A protein surface rich in arginine poses a double problem: a binder must accommodate the positive charges while also covering the nonpolar atoms between them. The target here, a DUF503 domain-containing protein, presents such a surface along one of its helices.

Target sequence: MNTVVIQIGNSDDRLSQRDWVRFRARVREVVCRYCAQIHFDGHSNSDAVWQNACFVAEIPEGLSEVALKDVLSEISDEFGQDSIAFTTGTTEFV

Starting minibinder, 66 residues: SELKLLSVERELYKDPPDENGIIEVVVAWDDTYVDLDTGKKTTETELDVYPLTAKEKAAHVIKFNQ

Backbone model:
């Protein structure tokens, strides 16, 4: 079972609060569309100095990570962000 | 498939005042659903945006936090 961890931030506080919420919602929508299940969806408090969000999800067998990365990269460009952190790994239950 | 609403969560965000002294306050609503056939949870976000003066923002925030 492959797990993805996707992390976003507000680069240089470039996004207005409206656009931060929109950016986060757009990334969540893509993760939900491509991934079998979101296991964790969390973000920094609304008054945090450093705005971050994190999604932990399961990639179904046979789904292309390249396609998911391409869509995320397009969203990053749309919102003027430098990048989106993309981490994958094999999950074991001990 | 049939979706069941599980929760509605509200958060307030604000920008510093612009050049005209207007503060944009954003109320984000996260509605979380579960698909009763698959057990898959989804969250949809809706925004309400208020361009307020500092006085109006303070009053507005108090009203929403009650």
């Amino acid at each position: 079972m492959n797990t993805v961890v996707i992390q976003i931030g507000n680069s240089d506080d470039r996004l207005s609060q409206r656009d931060w919420v929109r950016f986060r919602a757009r990334v969540r929508e893509v993760v939900c569309r491509y991934c079998a299940q979101i296991h964790f969806d969390g973000h920094s408090n609304s008054d945090a100095v450093w705005q971050n969000a994190c999604f932990v999800a399961e990639i179904p067998e046979g789904l292309s990570e390249v396609a998911l990365k391409d869509v995320l990269s397009e969203i990053s460009d749309e919102f003027g962000q430098d990048s989106i952190a993309f981490t994958t790994g094999t999950t074991e239950f001990v | 498939s049939e979706l069941k609403l599980l929760s509605v969560e509200r958060e307030l965000y604000k920008d510093p005042p612009d050049e005209n002294g207007i503060i944009e306050v954003v109320v984000a609503w996260d509605d979380t659903y579960v698909d009763l056939d698959t057990g898959k949870k989804t969250t949809e976000t809706e925004l309400d945006v208020y361009p307020l003066t500092a006085k109006e923002k303070a009053a507005h925030v108090i009203k929403f936090n009650q």

The binder lays three strands against the target helix bearing Arg18, Val21, Arg24 and Arg28, and its first strand also reaches the target's His43 and Ser46. All structures and binding effects below are computed and would need experimental confirmation. Each mutant is made from the parent sequence, meaning the best binder design up to that point.

The first mutant is Glu11Ser + Asp15Gly. Glu11, on the first strand, forms a salt bridge with target Arg24 and both packs against and hydrogen-bonds to target His43. Asp15, in the following loop, rests on target Ser16 and Gln17 and hydrogen-bonds to the latter's backbone. Predicted binding strength is far lower than for the parent sequence. Both smaller residues merely graze the target, and a new salt bridge from binder Asp30 to target Arg24 apparently fails to compensate. Either substitution could be responsible.

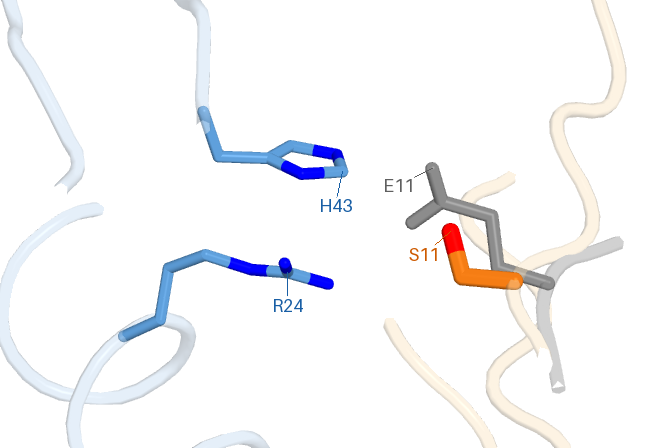
Glu11Ser beside target Arg24 and His43, with the old side chain gray, the new one orange and target residues blue. Throughout, dashed lines are the polar contacts of just the one model drawn; some don't hold up in repeat predictions, and the text doesn't count them.

Glu11Leu + Val26Ile replaces the same glutamate along with a second-strand valine that lies against target Gln17 and Arg18. In terms of predicted binding, this is a large step backward. No reliable bound arrangement emerges, so new contacts cannot be assigned, although leucine can supply neither the charge nor the hydrogen bond of glutamate.

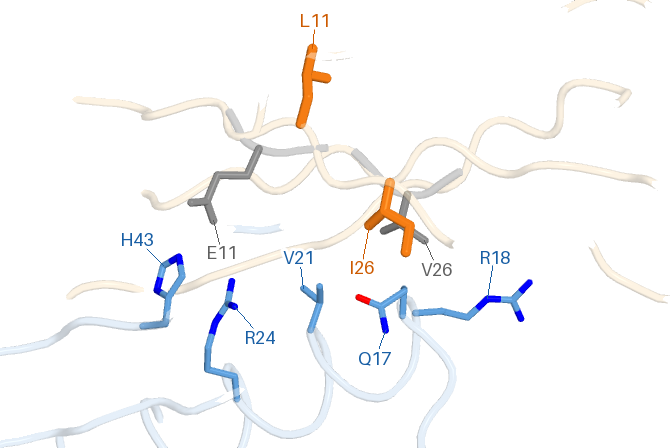
Glu11Leu + Val26Ile laid onto the parent's pose, with target Gln17, Arg18, Val21, Arg24 and His43.

In Lys41Arg + Lys55Glu, the first lysine, on the third strand, only brushes target Cys32 and Gln37, while the second, in the binder's helix, has no lasting contact. The mutant is predicted to hold the target more tightly and becomes the parent sequence. Arg41 just reaches target Cys32, and binder Val26 loses its contact with target Gln17. These contacts do not explain the gain.

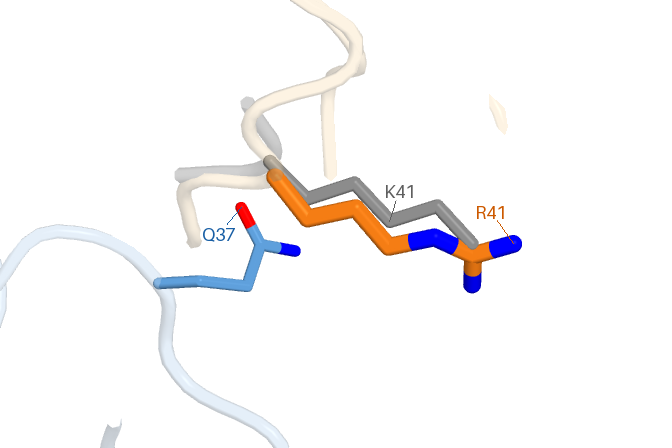
Lys41Arg with target Gln37.

Glu11Pro changes only the partner of target Arg24 and His43. The computed outcome is a greatly destabilized complex, with no dependable binding geometry. Proline lacks both the carboxylate and a backbone NH, so it may disturb the strand as well as remove the polar contacts.

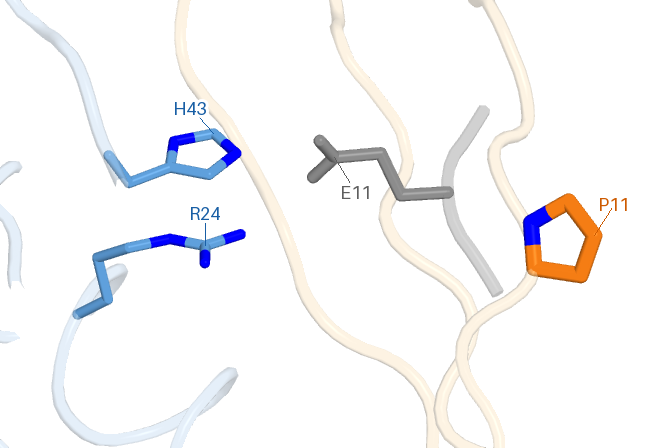
Glu11Pro laid onto the parent's pose, with target Arg24 and His43.

Asp30Glu + Val49Tyr enlarges a second-strand aspartate that pairs with target Arg28 and a third-strand valine that touches target Arg18. Modelled binding seems far weaker than for the parent sequence. Glu30 now bridges target Arg24 and Arg28, and Tyr49 still meets Arg18, but binder Ala28 and Leu47 lose their packing against target Val21 and Arg18, respectively. The added bulk of either residue may keep the sheet from seating closely.

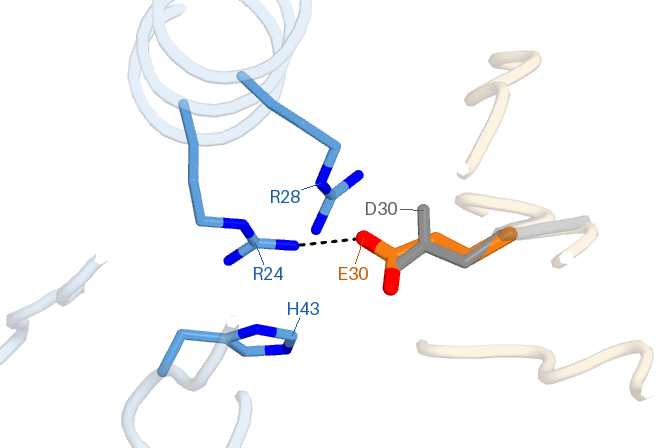
Asp30Glu with target Arg24, Arg28 and His43.

Lys40Leu replaces a third-strand lysine that, in this parent, hydrogen-bonds to the backbone of target Cys32 and Cys35. For predicted binding, it is a step backward. Leucine settles against target Gln37 instead, and binder Thr42 parts from target Cys32. The new packing probably does not repay the lost hydrogen bonds.

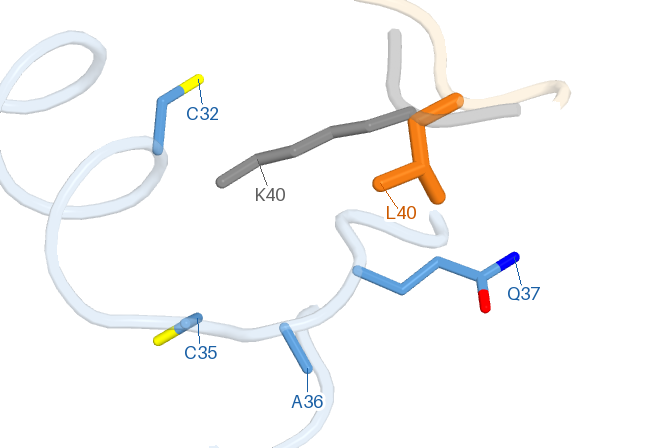
Lys40Leu with target Cys32, Cys35, Ala36 and Gln37.

Asp15Ala shortens the loop residue that meets target Ser16 and Gln17. Afterward, the binder is expected to hold on far more loosely. Alanine makes no persistent contact, although binder Val26 regains target Gln17. Aspartate is well suited to accepting hydrogen bonds from exposed backbone NH groups at the start of a helix, which is plausibly its role here.

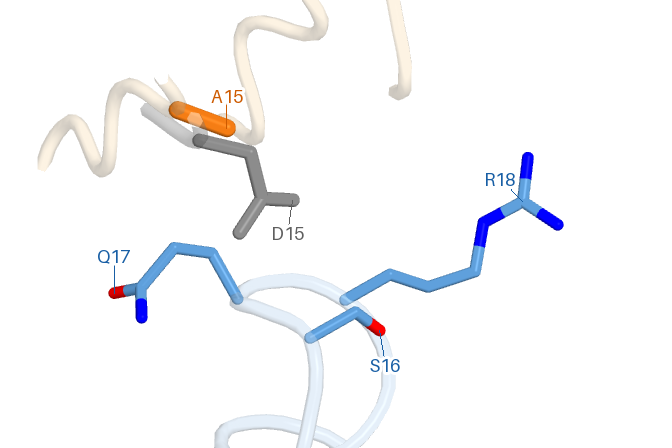
Asp15Ala with target Ser16, Gln17 and Arg18.

The next mutant is Tyr13Glu + Asp30Leu. Tyr13, on the first strand, nestles among target Gln17, Trp20, Val21 and Ser46 and hydrogen-bonds to Arg24, while binder Asp30 pairs with target Arg28. The substitutions are predicted to destabilize the complex severely, and the binder can no longer be placed with confidence. Losing an aromatic ring and a salt bridge together is a likely cause, but their shares cannot be separated.

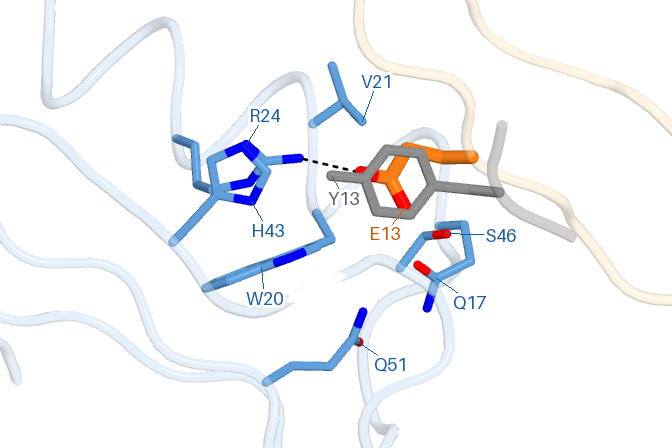
Tyr13Glu among target residues including Gln17, Trp20, Val21, Arg24 and Ser46.

Glu24Gln exchanges a second-strand acid, salt-bridged to target Arg18, for its amide. Computed binding strength is lower than for the parent sequence. Gln24 finds no steady partner, binder Leu47 loses target Arg18, and binder Val26 picks up target Gln17. Since glutamine and glutamate are nearly the same size, charge appears to be what matters.

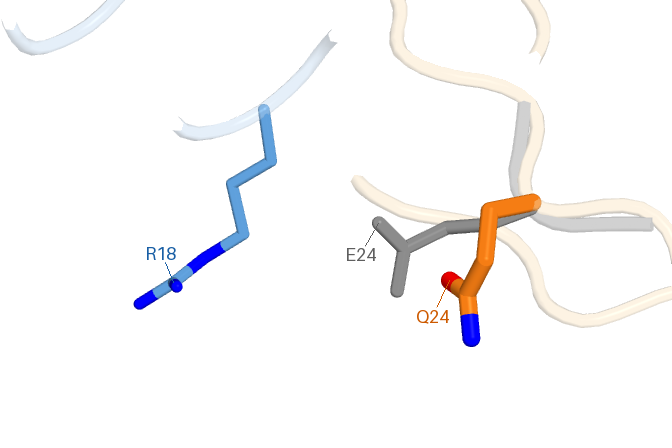
Glu24Gln with target Arg18.

Val26Ile, now on its own, adds one carbon to a side chain resting on target Arg18. In predicted binding, it is neither a clear gain nor a loss. Isoleucine keeps the contact with target Arg18, though binder Leu47 loses its own. This points to Glu11Leu as the main cause of the earlier loss with Glu11Leu + Val26Ile.

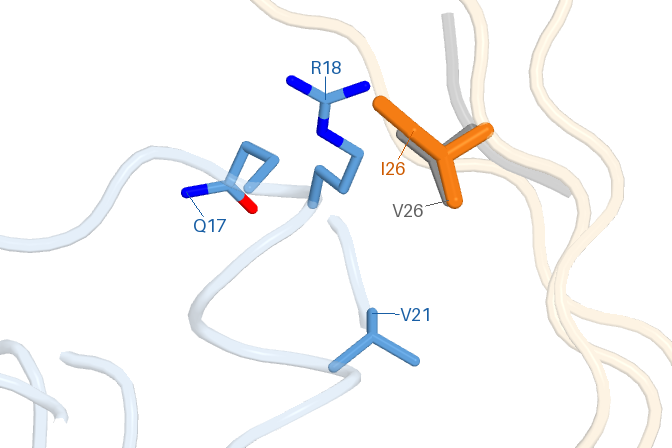
Val26Ile with target Gln17, Arg18 and Val21.

Asp30Gln makes the partner of target Arg28 longer and neutral. The modelled binder holds the target much more loosely than the parent does. Gln30 only skims target Arg24, Arg28 and His43, and the hydrogen bond from binder Thr45 to target Arg28 disappears. The aspartate may therefore both balance the arginine's charge and position it for a second interaction.

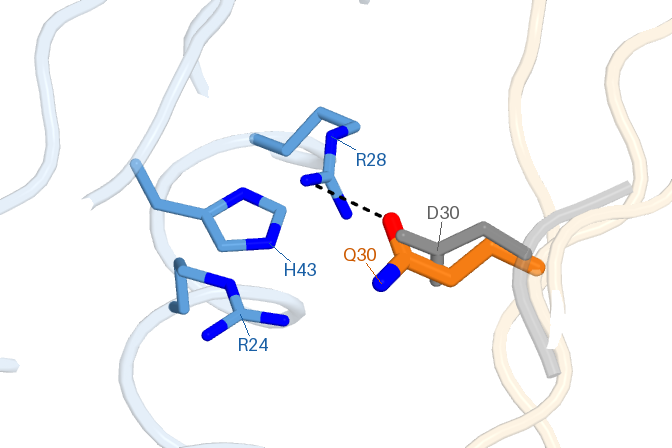
Asp30Gln with target Arg24, Arg28 and His43.

Lys14His alters a first-strand residue in only glancing contact with target Gln17. The substitution is predicted to stabilize the complex and is carried forward. Histidine touches that glutamine just as lightly, so the contacts offer no explanation, though less positive charge near an arginine-rich surface might help.

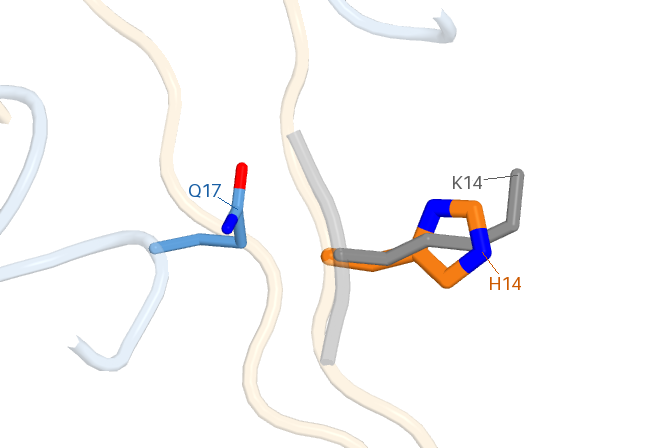
Lys14His with target Gln17.

Val26Leu lengthens the side chain lying against target Arg18 and moves its branch point outward. Predicted binding is weaker than for the parent sequence. Leucine reaches both Gln17 and Arg18 of the target, but binder Tyr13 loses its packing with target Trp20. Since isoleucine is tolerated, shape seems more important than volume: branching at the beta carbon suits a strand and may leave the tyrosine undisturbed.

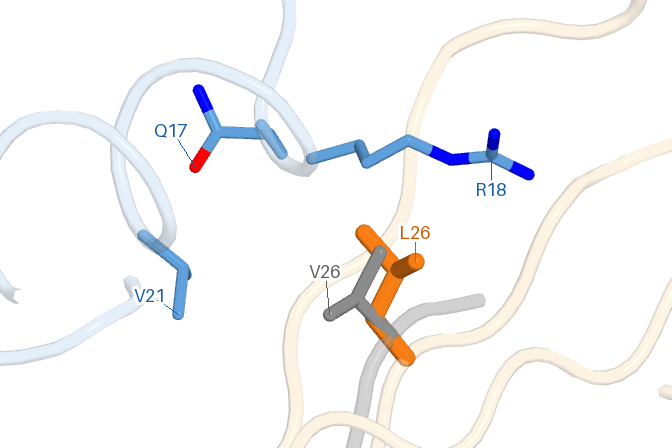
Val26Leu with target Gln17, Arg18 and Val21.

Leu3Lys + Asp31Asn changes residues on the first and second strands, neither in sustained contact with the target. In terms of computed binding, the pair is an improvement, and both substitutions enter the parent sequence. The new residues also lack steady contacts, leaving the gain unexplained and attributable only to the pair.

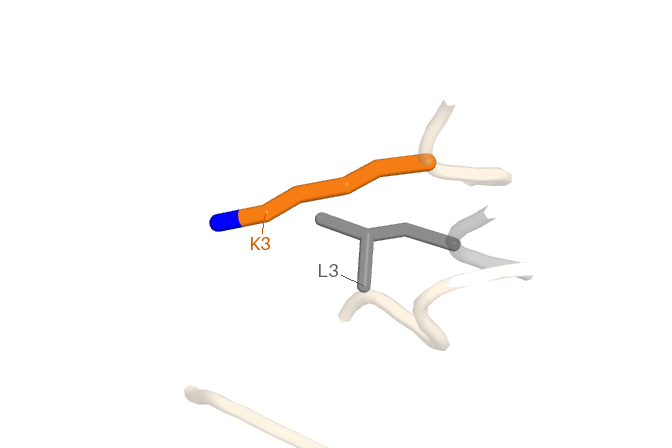
Leu3Lys, with no target residue close enough to be drawn.

Glu11Asp + Val26Leu shortens the acid that engages target Arg24 and His43 and again replaces the valine next to target Arg18. The binder is predicted to grip far more loosely. Asp11 keeps the hydrogen bond to target His43 but loses the packing and the salt bridge. Leu26 touches target Gln17 and Arg18, and binder Asp15 gains a hydrogen bond to that arginine's backbone. Val26Leu alone costs less in the preceding parent, which suggests that position 11 needs glutamate's reach as well as its charge.

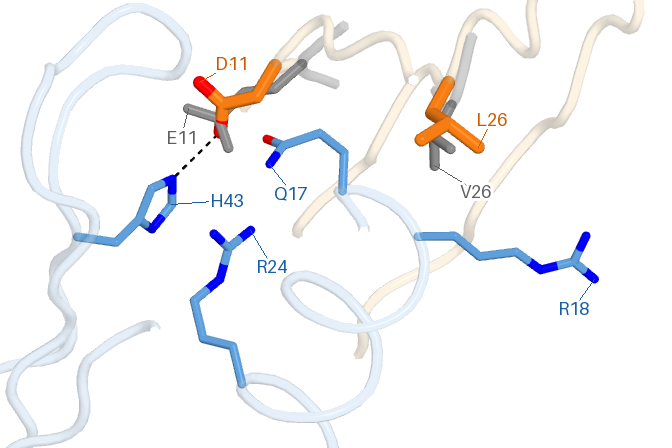
Glu11Asp + Val26Leu with target Gln17, Arg18, Arg24 and His43.

Leu47Ala trims a third-strand side chain that covers target Arg18 and Val21. The computed effect is to destabilize the complex. Alanine scarcely reaches target Val21, and renewed contact between binder Val26 and target Gln17 presumably cannot replace the lost nonpolar packing.

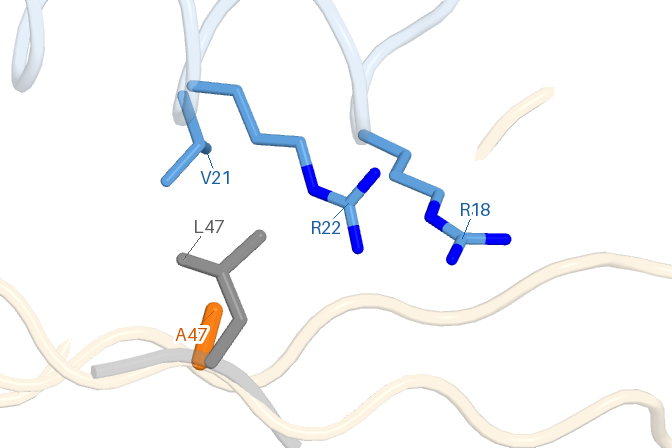
Leu47Ala with target Arg18, Val21 and Arg22.

The best design overall carries Leu3Lys + Lys14His + Asp31Asn + Lys41Arg + Lys55Glu. Its interface is modelled with confidence, and it is predicted to bind far better than the starting design.

Final sequence: SEKKLLSVERELYHDPPDENGIIEVVVAWDNTYVDLDTGKRTTETELDVYPLTAEEKAAHVIKFNQ

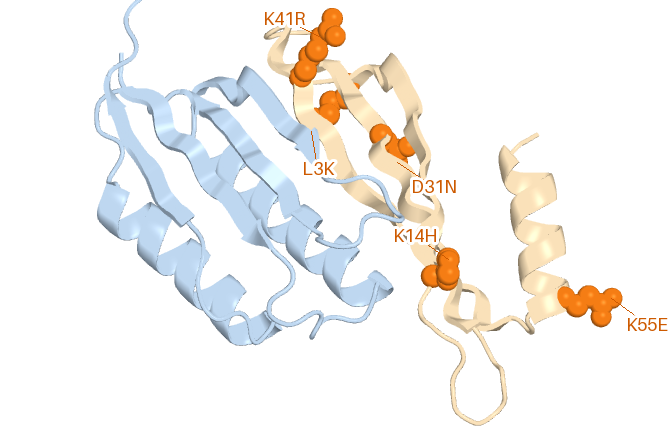
The final complex, with the target pale blue, the binder pale orange and side chains that differ from the start as orange spheres.

The predictions favor a binder that meets this target's arginines with well-placed acids: Glu11 for target Arg24 and His43, Glu24 for target Arg18, and Asp30, assisted by Thr45, for target Arg28. They also favor Asp15 against the start of the target helix. Between these polar anchors, binder Tyr13, Ala28, Leu47 and Val49 supply the packing, although only Leu47 is tested alone. Position 26 does best with valine or isoleucine, and lysine is preferred to leucine at position 40, even though its hydrogen bonds do not persist in the final model.

The changes to avoid are neutralizing or shortening these acids, placing proline at position 11, and cutting back Leu47. Extra bulk also calls for caution, since a new contact can come at the expense of a neighbor's. All the predicted gains arise at positions with little or no target contact, with the central interface residues left intact.